Designing a minibinder against a lipid A 3-O-deacylase-related protein

The target, from Simiduia agarivorans and possibly one domain of the full protein: MLALGGGPQLHTDKQTNRAIALDAHLLSHRYSAVQTWHLGFSAAHLSAHTPDAENNALWALSIYPQLNLPLPWAKSHDAFFYVRTLAPTWISETRLGERKQGNHFVFQSQVGVGFRFGEQNRWSANLGYRHYSNAGLDEPNEGMDATLLLTLGRRL

The starting binder, 82 residues long: DDDDDDDDDDEDDDERDEEEYIETIILSIRLFRHMEDPDVNPPEIVPLLFEFMDVMKKFRRDDEDDPIVIFFRRIAEFLETR

Predicted structure:
Amino acid sequence: MLALGGGPQLHTDKQTNRAIALDAHLLSHRYSAVQTWHLGFSAAHLSAHTPDAENNALWALSIYPQLNLPLPWAKSHDAFFYVRTLAPTWISETRLGERKQGNHFVFQSQVGVGFRFGEQNRWSANLGYRHYSNAGLDEPNEGMDATLLLTLGRRL
Amino acid sequence: DDDDDDDDDDEDDDERDEEEYIETIILSIRLFRHMEDPDVNPPEIVPLLFEFMDVMKKFRRDDEDDPIVIFFRRIAEFLETR
């Protein structure tokens, strides 16, 4: 899956971000009629645009759990809500523009909506919001956001 | 074919699936909001994570521990020691 996006950094008015990511679901399991879980890997390049930054780019490498739930008006799992949470992440720099993390360890979180299409539902597209922060484990904890992230994927 | 014989199962499955959907999505959103909150304290996350793991197990159709529940249990243990 290839993701592109960005937008205004939340909790400040002086920074916008851009994101490019490659995500892969490595394991998938349907837990019930409702829950589908994925365990995956994400490699993201985040960049910031801000007047005063000493560092404006970093890499983030994550192992993520993702939950998919079917949308209530859809009659199938082809349209879904999804969430990622508590995804352990390594960041190459502790600063992205104005945003600082106290350590190279953070968590990825993401929410969004997506759908599968094409023959045998092998294509997918989703739109979401991705967040990286250390969840208060280290000071400072100044989150880094891709406020809109468009993802396109294909299953073999 | 034997749809009349299975109507009770369909009703129970629909109520269980709707309950599962509602509980799961609410907890997922609450957990995401805590992770996004710049003022979050790690101890505040742990009770929600245990509640979320309980919901995951409640609606699962087998009783085996699985990698996702183990993953979140390890995260919860990590957060408790910080």

The binder's three helices lie against a surface made mostly of target strands, which display hydrophobic and aromatic residues such as Trp37, Leu69, Val83, Phe107 and Tyr129. Target loops add Tyr31, Val34, Leu86 and Leu137. All structures and binding changes described here come from computation, and none has been observed experimentally. Each step makes replacements in the baseline, the best design up to that point.

Q: In helix 1, the binder's Glu20 hydrogen-bonds to target Ser32 and Gln35 and rests on Val34. What does E20L do?

A: The ranking is essentially unchanged, and the starting design stays the baseline. Leu20 cannot make those hydrogen bonds and finds no lasting partner. The bonds may be worth little, or small shifts elsewhere, such as binder Phe59 reaching target Val34, may compensate.

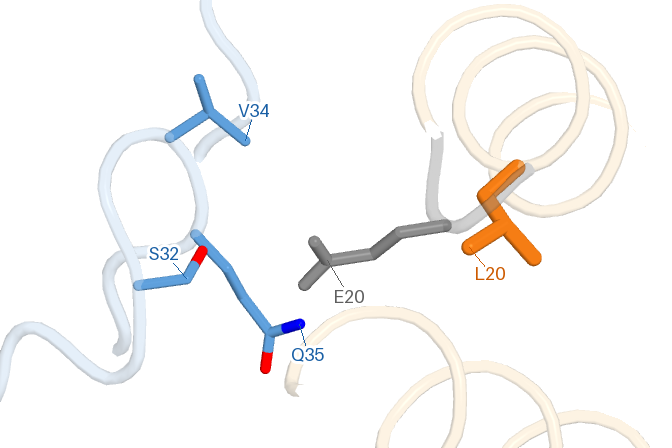
E20L near target Ser32, Val34 and Gln35, with the old side chain in gray, the new one in orange and target residues in blue. Each close-up shows one of several predicted models, with close polar atoms joined by dashes; a bond that most other predictions lack is treated as absent in the text.

Q: Binder Leu31 in helix 1 touches target Thr85 and Leu86, while Phe78 in helix 3 touches target Phe105 and Leu137. How does L31R+F78L fare?

A: It brings a large predicted loss and is dropped. The binder can no longer be placed reliably, so its new contacts are unknown. A charge beside a hydrophobic patch and the removal of an aromatic ring are both plausible causes.

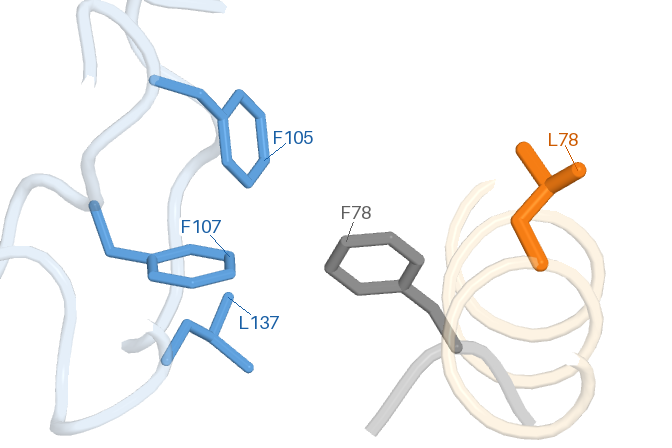
F78L with target Phe105, Phe107 and Leu137.

Q: Binder Phe32 in helix 1 lies across target Ser109, Gln110, Val111 and Tyr129, and the binder's loop residue Asn41 grazes target Ala135. What follows from F32L+N41P?

A: Predicted binding is weaker, so the baseline stands. Leu32 reaches only target Val83 and Val111, and Pro41 has no consistent contact. Leucine probably covers less of the strand surface than the ring does, though proline may also disturb the loop, where binder Val40 leaves target Ala135.

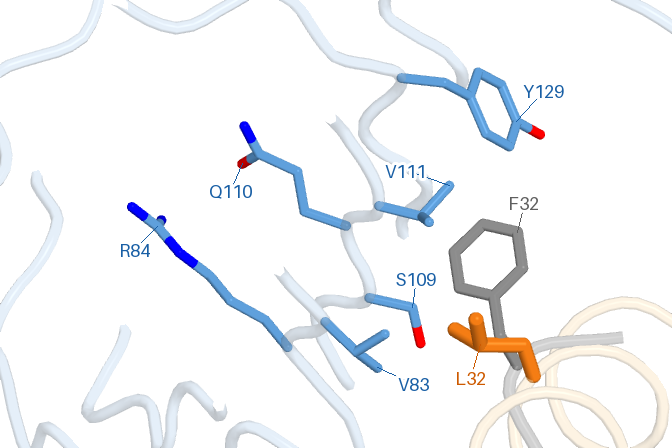
F32L among target Val83, Ser109, Gln110, Val111 and Tyr129.

Q: In helix 3, binder Phe72 meets target Trp37, Pro65, Thr85 and Leu86. What happens with F72S?

A: The design ranks lower and is set aside. Its position on the target is uncertain, so no new contacts can be described. A small polar serine would presumably leave a gap where the ring fills a largely hydrophobic patch.

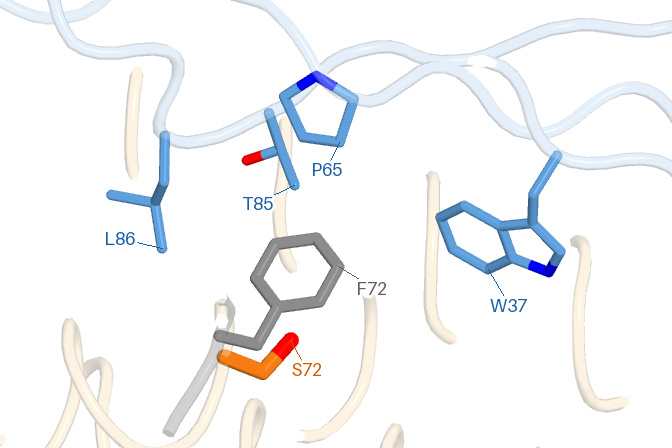
F72S with target Trp37, Pro65, Thr85 and Leu86.

Q: Binder Tyr21 in helix 1 touches target Val34, Leu69 and Pro72 and hydrogen-bonds to the backbone of Pro70. What is the effect of Y21Q?

A: Predicted binding holds about level, and the baseline keeps its tyrosine. Gln21 retains the Val34 contact and the backbone hydrogen bond while giving up Leu69 and Pro72. This suggests that the ring's extra coverage is dispensable.

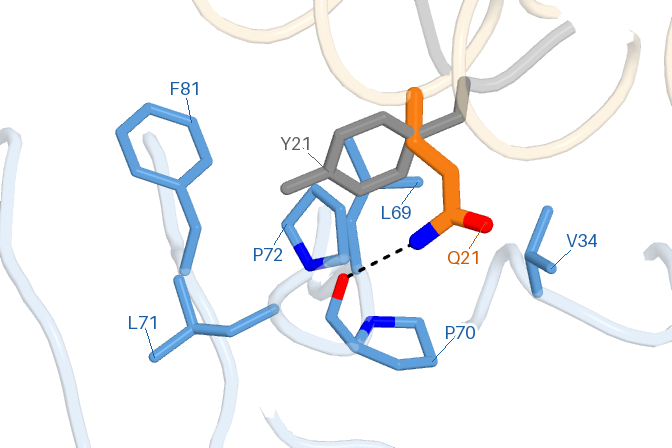
Y21Q beside target Val34, Leu69, Pro70 and Pro72.

Q: Binder Phe71 in helix 3 sits against target Pro65 and Pro88. How does F71L compare?

A: This is a predicted gain, and it becomes the baseline. Leu71 keeps both proline contacts. Binder Ile45, Ile68 and Ile75 now reach target Leu86, His38 and Phe107 respectively, although Ile68 leaves target Tyr31 and binder Phe72 leaves Leu86. The smaller side chain may let the helices settle more closely while remaining hydrophobic enough for the prolines.

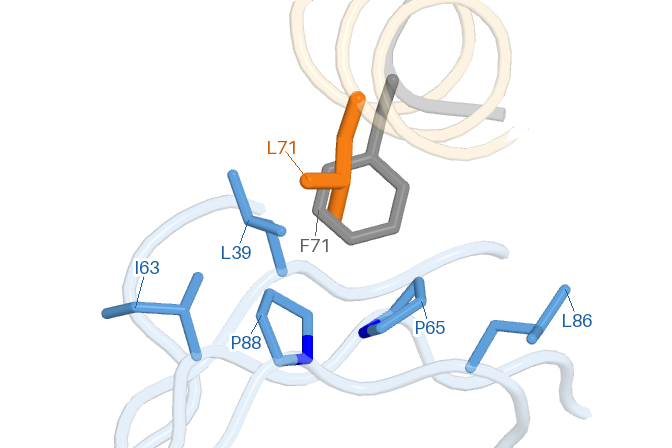
F71L with target Leu39, Pro65, Leu86 and Pro88.

Q: Binder Phe32 still spans target Ser109, Gln110, Val111 and Tyr129. What does F32K do?

A: It ranks lower than the baseline and is discarded. Lys32 holds only Val111 and Tyr129, and nearby hydrogen bonds vanish, from binder Met35 to target His131 and from binder Glu36 to target His11. Lysine, like leucine earlier, covers less of this patch, which suggests that a broad, flat ring suits it. Its charge may add a further cost.

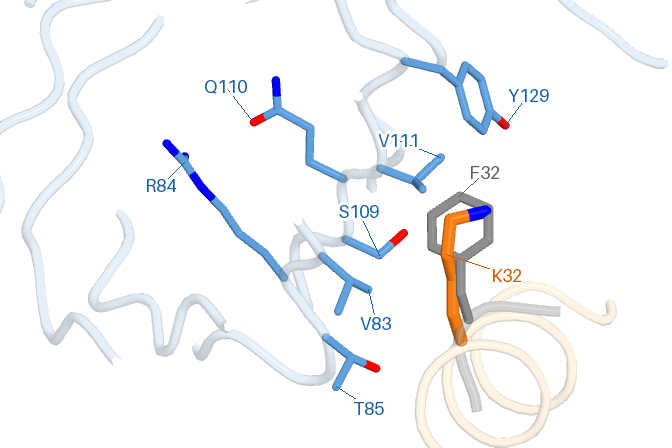
F32K among target Ser109, Gln110, Val111 and Tyr129.

Q: Binder Phe59 in helix 2 brushes target Tyr31 and Ser32, and Ile68 in helix 3 contacts target Trp37, His38 and Leu39. What comes of F59L+I68M?

A: Predicted binding is much weaker, and neither replacement is kept. Leu59 lies loosely near target Gln35 and Leu69, while Met68 touches Trp37 and Pro65 but misses His38 and Leu39. Binder Asp17 and Glu20 also leave target Val34. Changes so far apart suggest that the helices shift, and either replacement could be responsible.

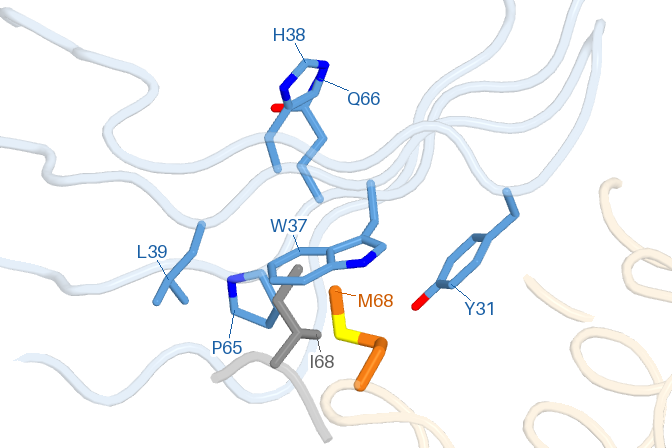
I68M with target Trp37, His38, Leu39 and Pro65.

Q: Binder Glu36 in helix 1 hydrogen-bonds to target His11 and lies against Tyr129 and His131. Arg60, in a binder loop, leans on target Tyr31. How does E36Q+R60A rank?

A: It ranks lower, leaving the baseline in place. Gln36 stays against both rings but hydrogen-bonds to Tyr129 instead of His11, and Ala60 still touches Tyr31. Binder Pro67 and Ile68 lose target Leu27 and His38. Shortening residue 60 may loosen that region, but its effect cannot be separated from the glutamine's.

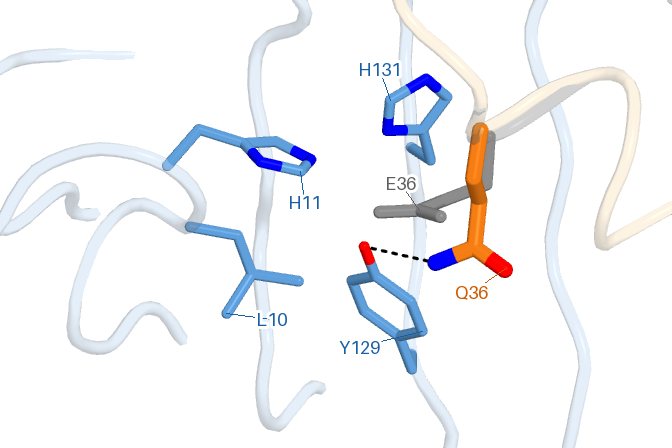
E36Q near target His11, Tyr129 and His131.

Q: In helix 1, binder Asp17 touches target Val34, and Leu31 touches target Thr85 and Leu86. What about D17V+L31A?

A: The pair gives a predicted loss and is not carried forward. Val17 only skims target Ala33 and Val34, and Ala31 keeps Thr85 but falls short of Leu86. Together with the arginine variant, this hints that position 31 needs a sizeable hydrophobic side chain, though neither step changes it alone.

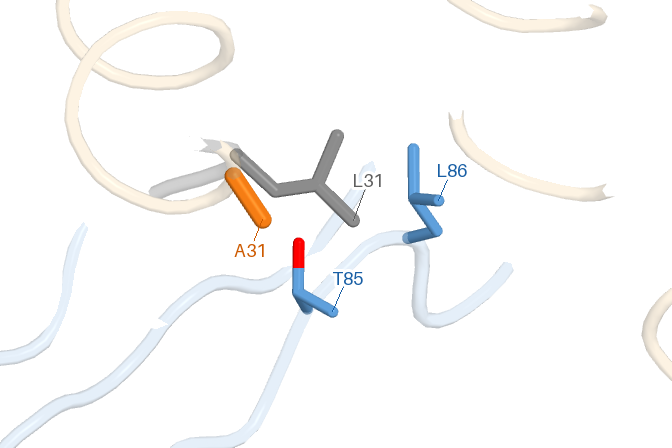
L31A beside target Thr85 and Leu86.

Q: Binder Thr24 in helix 1 rests on target Gln35 and Leu69. What does T24N change?

A: Predicted binding weakens, and threonine stays. Asn24 keeps both partners and adds target Leu67, so its own contacts do not explain the result. A polar amide may sit poorly among leucines, and asparagine tends to be unfavorable within helices. Farther away, binder Leu31 leaves target Leu86, and binder Arg82 loses its salt bridge to target Asp138.

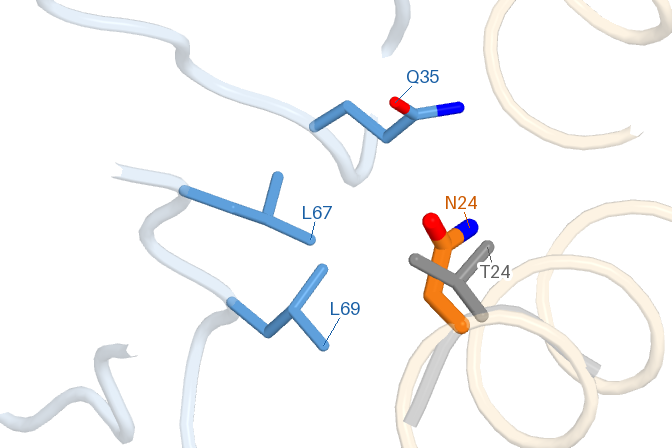
T24N with target Gln35, Leu67 and Leu69.

Q: Pro38, in the binder loop after helix 1, lies against target His11. How does P38S fare?

A: The design ranks lower and is rejected. Ser38 makes only glancing contact with target Asn141, and binder Glu36 loses its hydrogen bond to His11. Proline restricts the backbone, so it may be holding this loop in a useful shape.

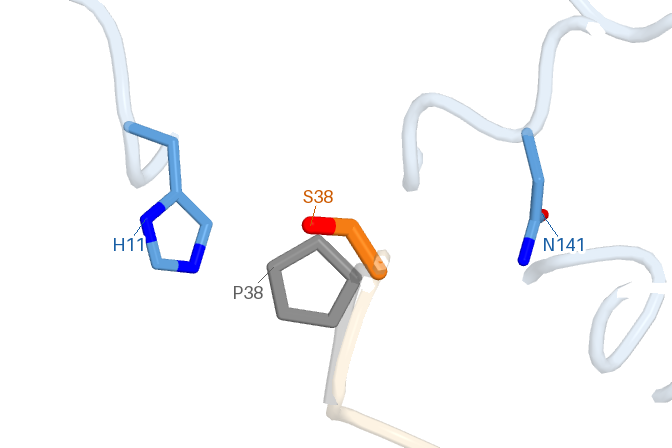
P38S near target His11 and Asn141.

Q: In the same binder loop, Val40 touches target Ala135, while binder Phe78 contacts target Phe105 and Leu137. What results from V40H+F78S?

A: A large predicted loss results, and the baseline is retained. His40 keeps Ala135 and adds a hydrogen bond to its backbone, but Ser78 has no stable partner. Binder Pro42 also leaves target Leu137. Both steps that remove Phe78 rank far lower, making its ring the likelier cause, although each includes a second replacement.

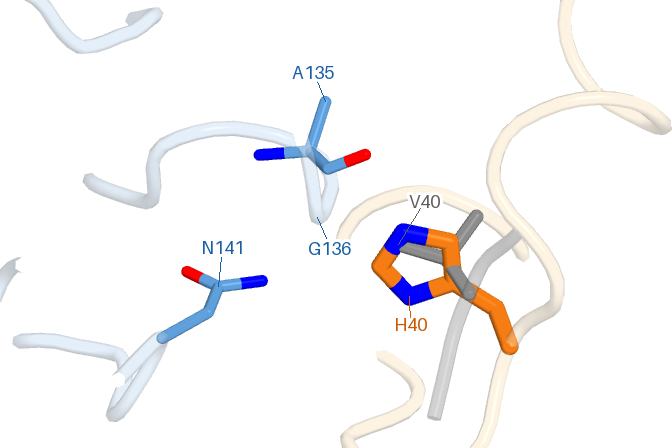
V40H with target Ala135, Gly136 and Asn141.

Q: Binder Glu36 bonds to target His11 beside Tyr129 and His131. The binder's final residue, Arg82, touches target Leu137 and forms a salt bridge with Asp138. What does E36F+R82Q do?

A: Predicted binding is weaker, so the pair is dropped. Phe36 contacts target Leu10, Tyr129 and His131 but cannot make the hydrogen bond, and Gln82 keeps Leu137 without the salt bridge. The rigid ring may fit awkwardly, or the lost polar interactions may go uncompensated.

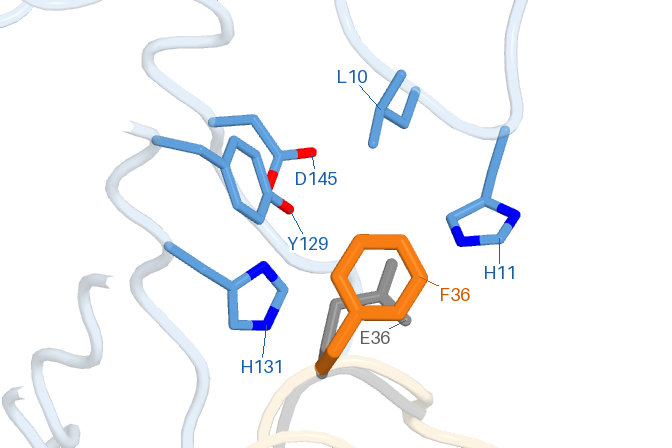
E36F among target Leu10, His11, Tyr129 and His131.

Q: With binder Glu36 contacting target His11, Tyr129 and His131, and binder Arg60 on target Tyr31, how does E36M+R60K compare?

A: It ranks higher and becomes the baseline, joining F71L. Met36 lies against Tyr129 and His131, and Lys60 keeps Tyr31. Binder Arg61 gains a backbone-to-backbone hydrogen bond with Tyr31 and a contact with target Ser32, while binder Ile45 reaches target Ala135. The His11 contacts and the Asp138 salt bridge disappear, so neither seems essential. Flexible, nonpolar methionine may suit the two rings better than glutamine or phenylalanine, but each comes with a different second replacement, and lysine could account for the gain.

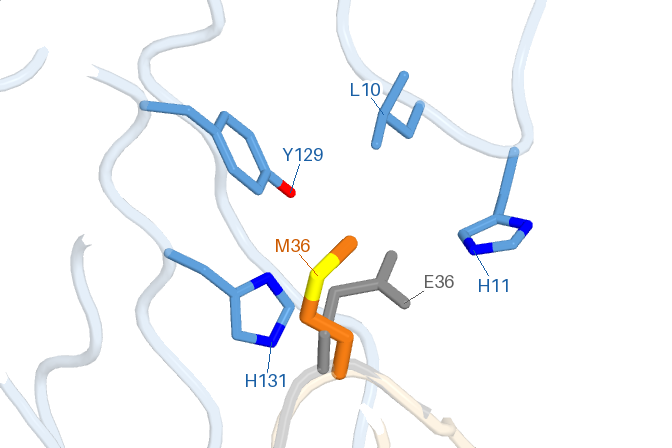
E36M near target His11, Tyr129 and His131.

Q: Binder Ser28 in helix 1 touches target Val83, and Phe52 in helix 2 touches target Trp37. What follows from S28D+F52L?

A: The outcome is a predicted loss, and the baseline is unchanged. Asp28 and Leu52 keep the same partners, though binder Thr24 and Leu31 leave target Leu69 and Leu86. A negative charge against valine may be costly, or leucine may cover the tryptophan less well.

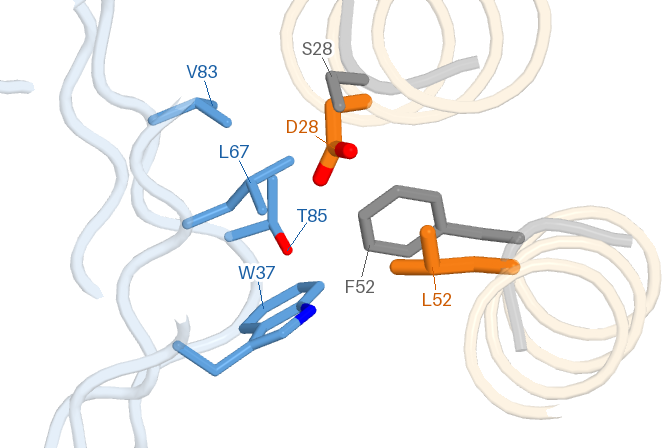
S28D+F52L with target Trp37, Leu67, Val83 and Thr85.

The best design overall carries E36M+R60K+F71L. It ranks far higher than the start, and its modelled interface is confident.

Its sequence: DDDDDDDDDDEDDDERDEEEYIETIILSIRLFRHMMDPDVNPPEIVPLLFEFMDVMKKFKRDDEDDPIVILFRRIAEFLETR

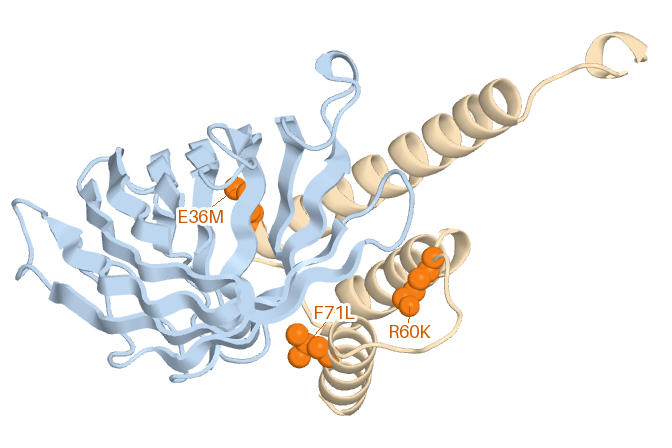
The final complex, with the target in pale blue, the binder in pale orange and side chains that differ from the start as orange spheres.

The predictions favor broad hydrophobic coverage of this target. The clearest anchors are binder Phe32, over target Val111 and Tyr129, and binder Phe72, beside target Trp37 and Pro65. Paired replacements also point to binder Phe78 against target Phe105 and Leu137, and more tentatively to binder Leu31 and Ile68. Bigger is not always better, since leucine outranks phenylalanine at binder position 71, against the target's two prolines.

The predictions also favor binder Thr24, the loop residue Pro38, and the combination of Met36 and Lys60 beside the target's aromatic rings. Binder positions 20 and 21 appear more forgiving. What they disfavor is shrinking the aromatic anchors or setting polar and charged groups against the hydrophobic strand surface.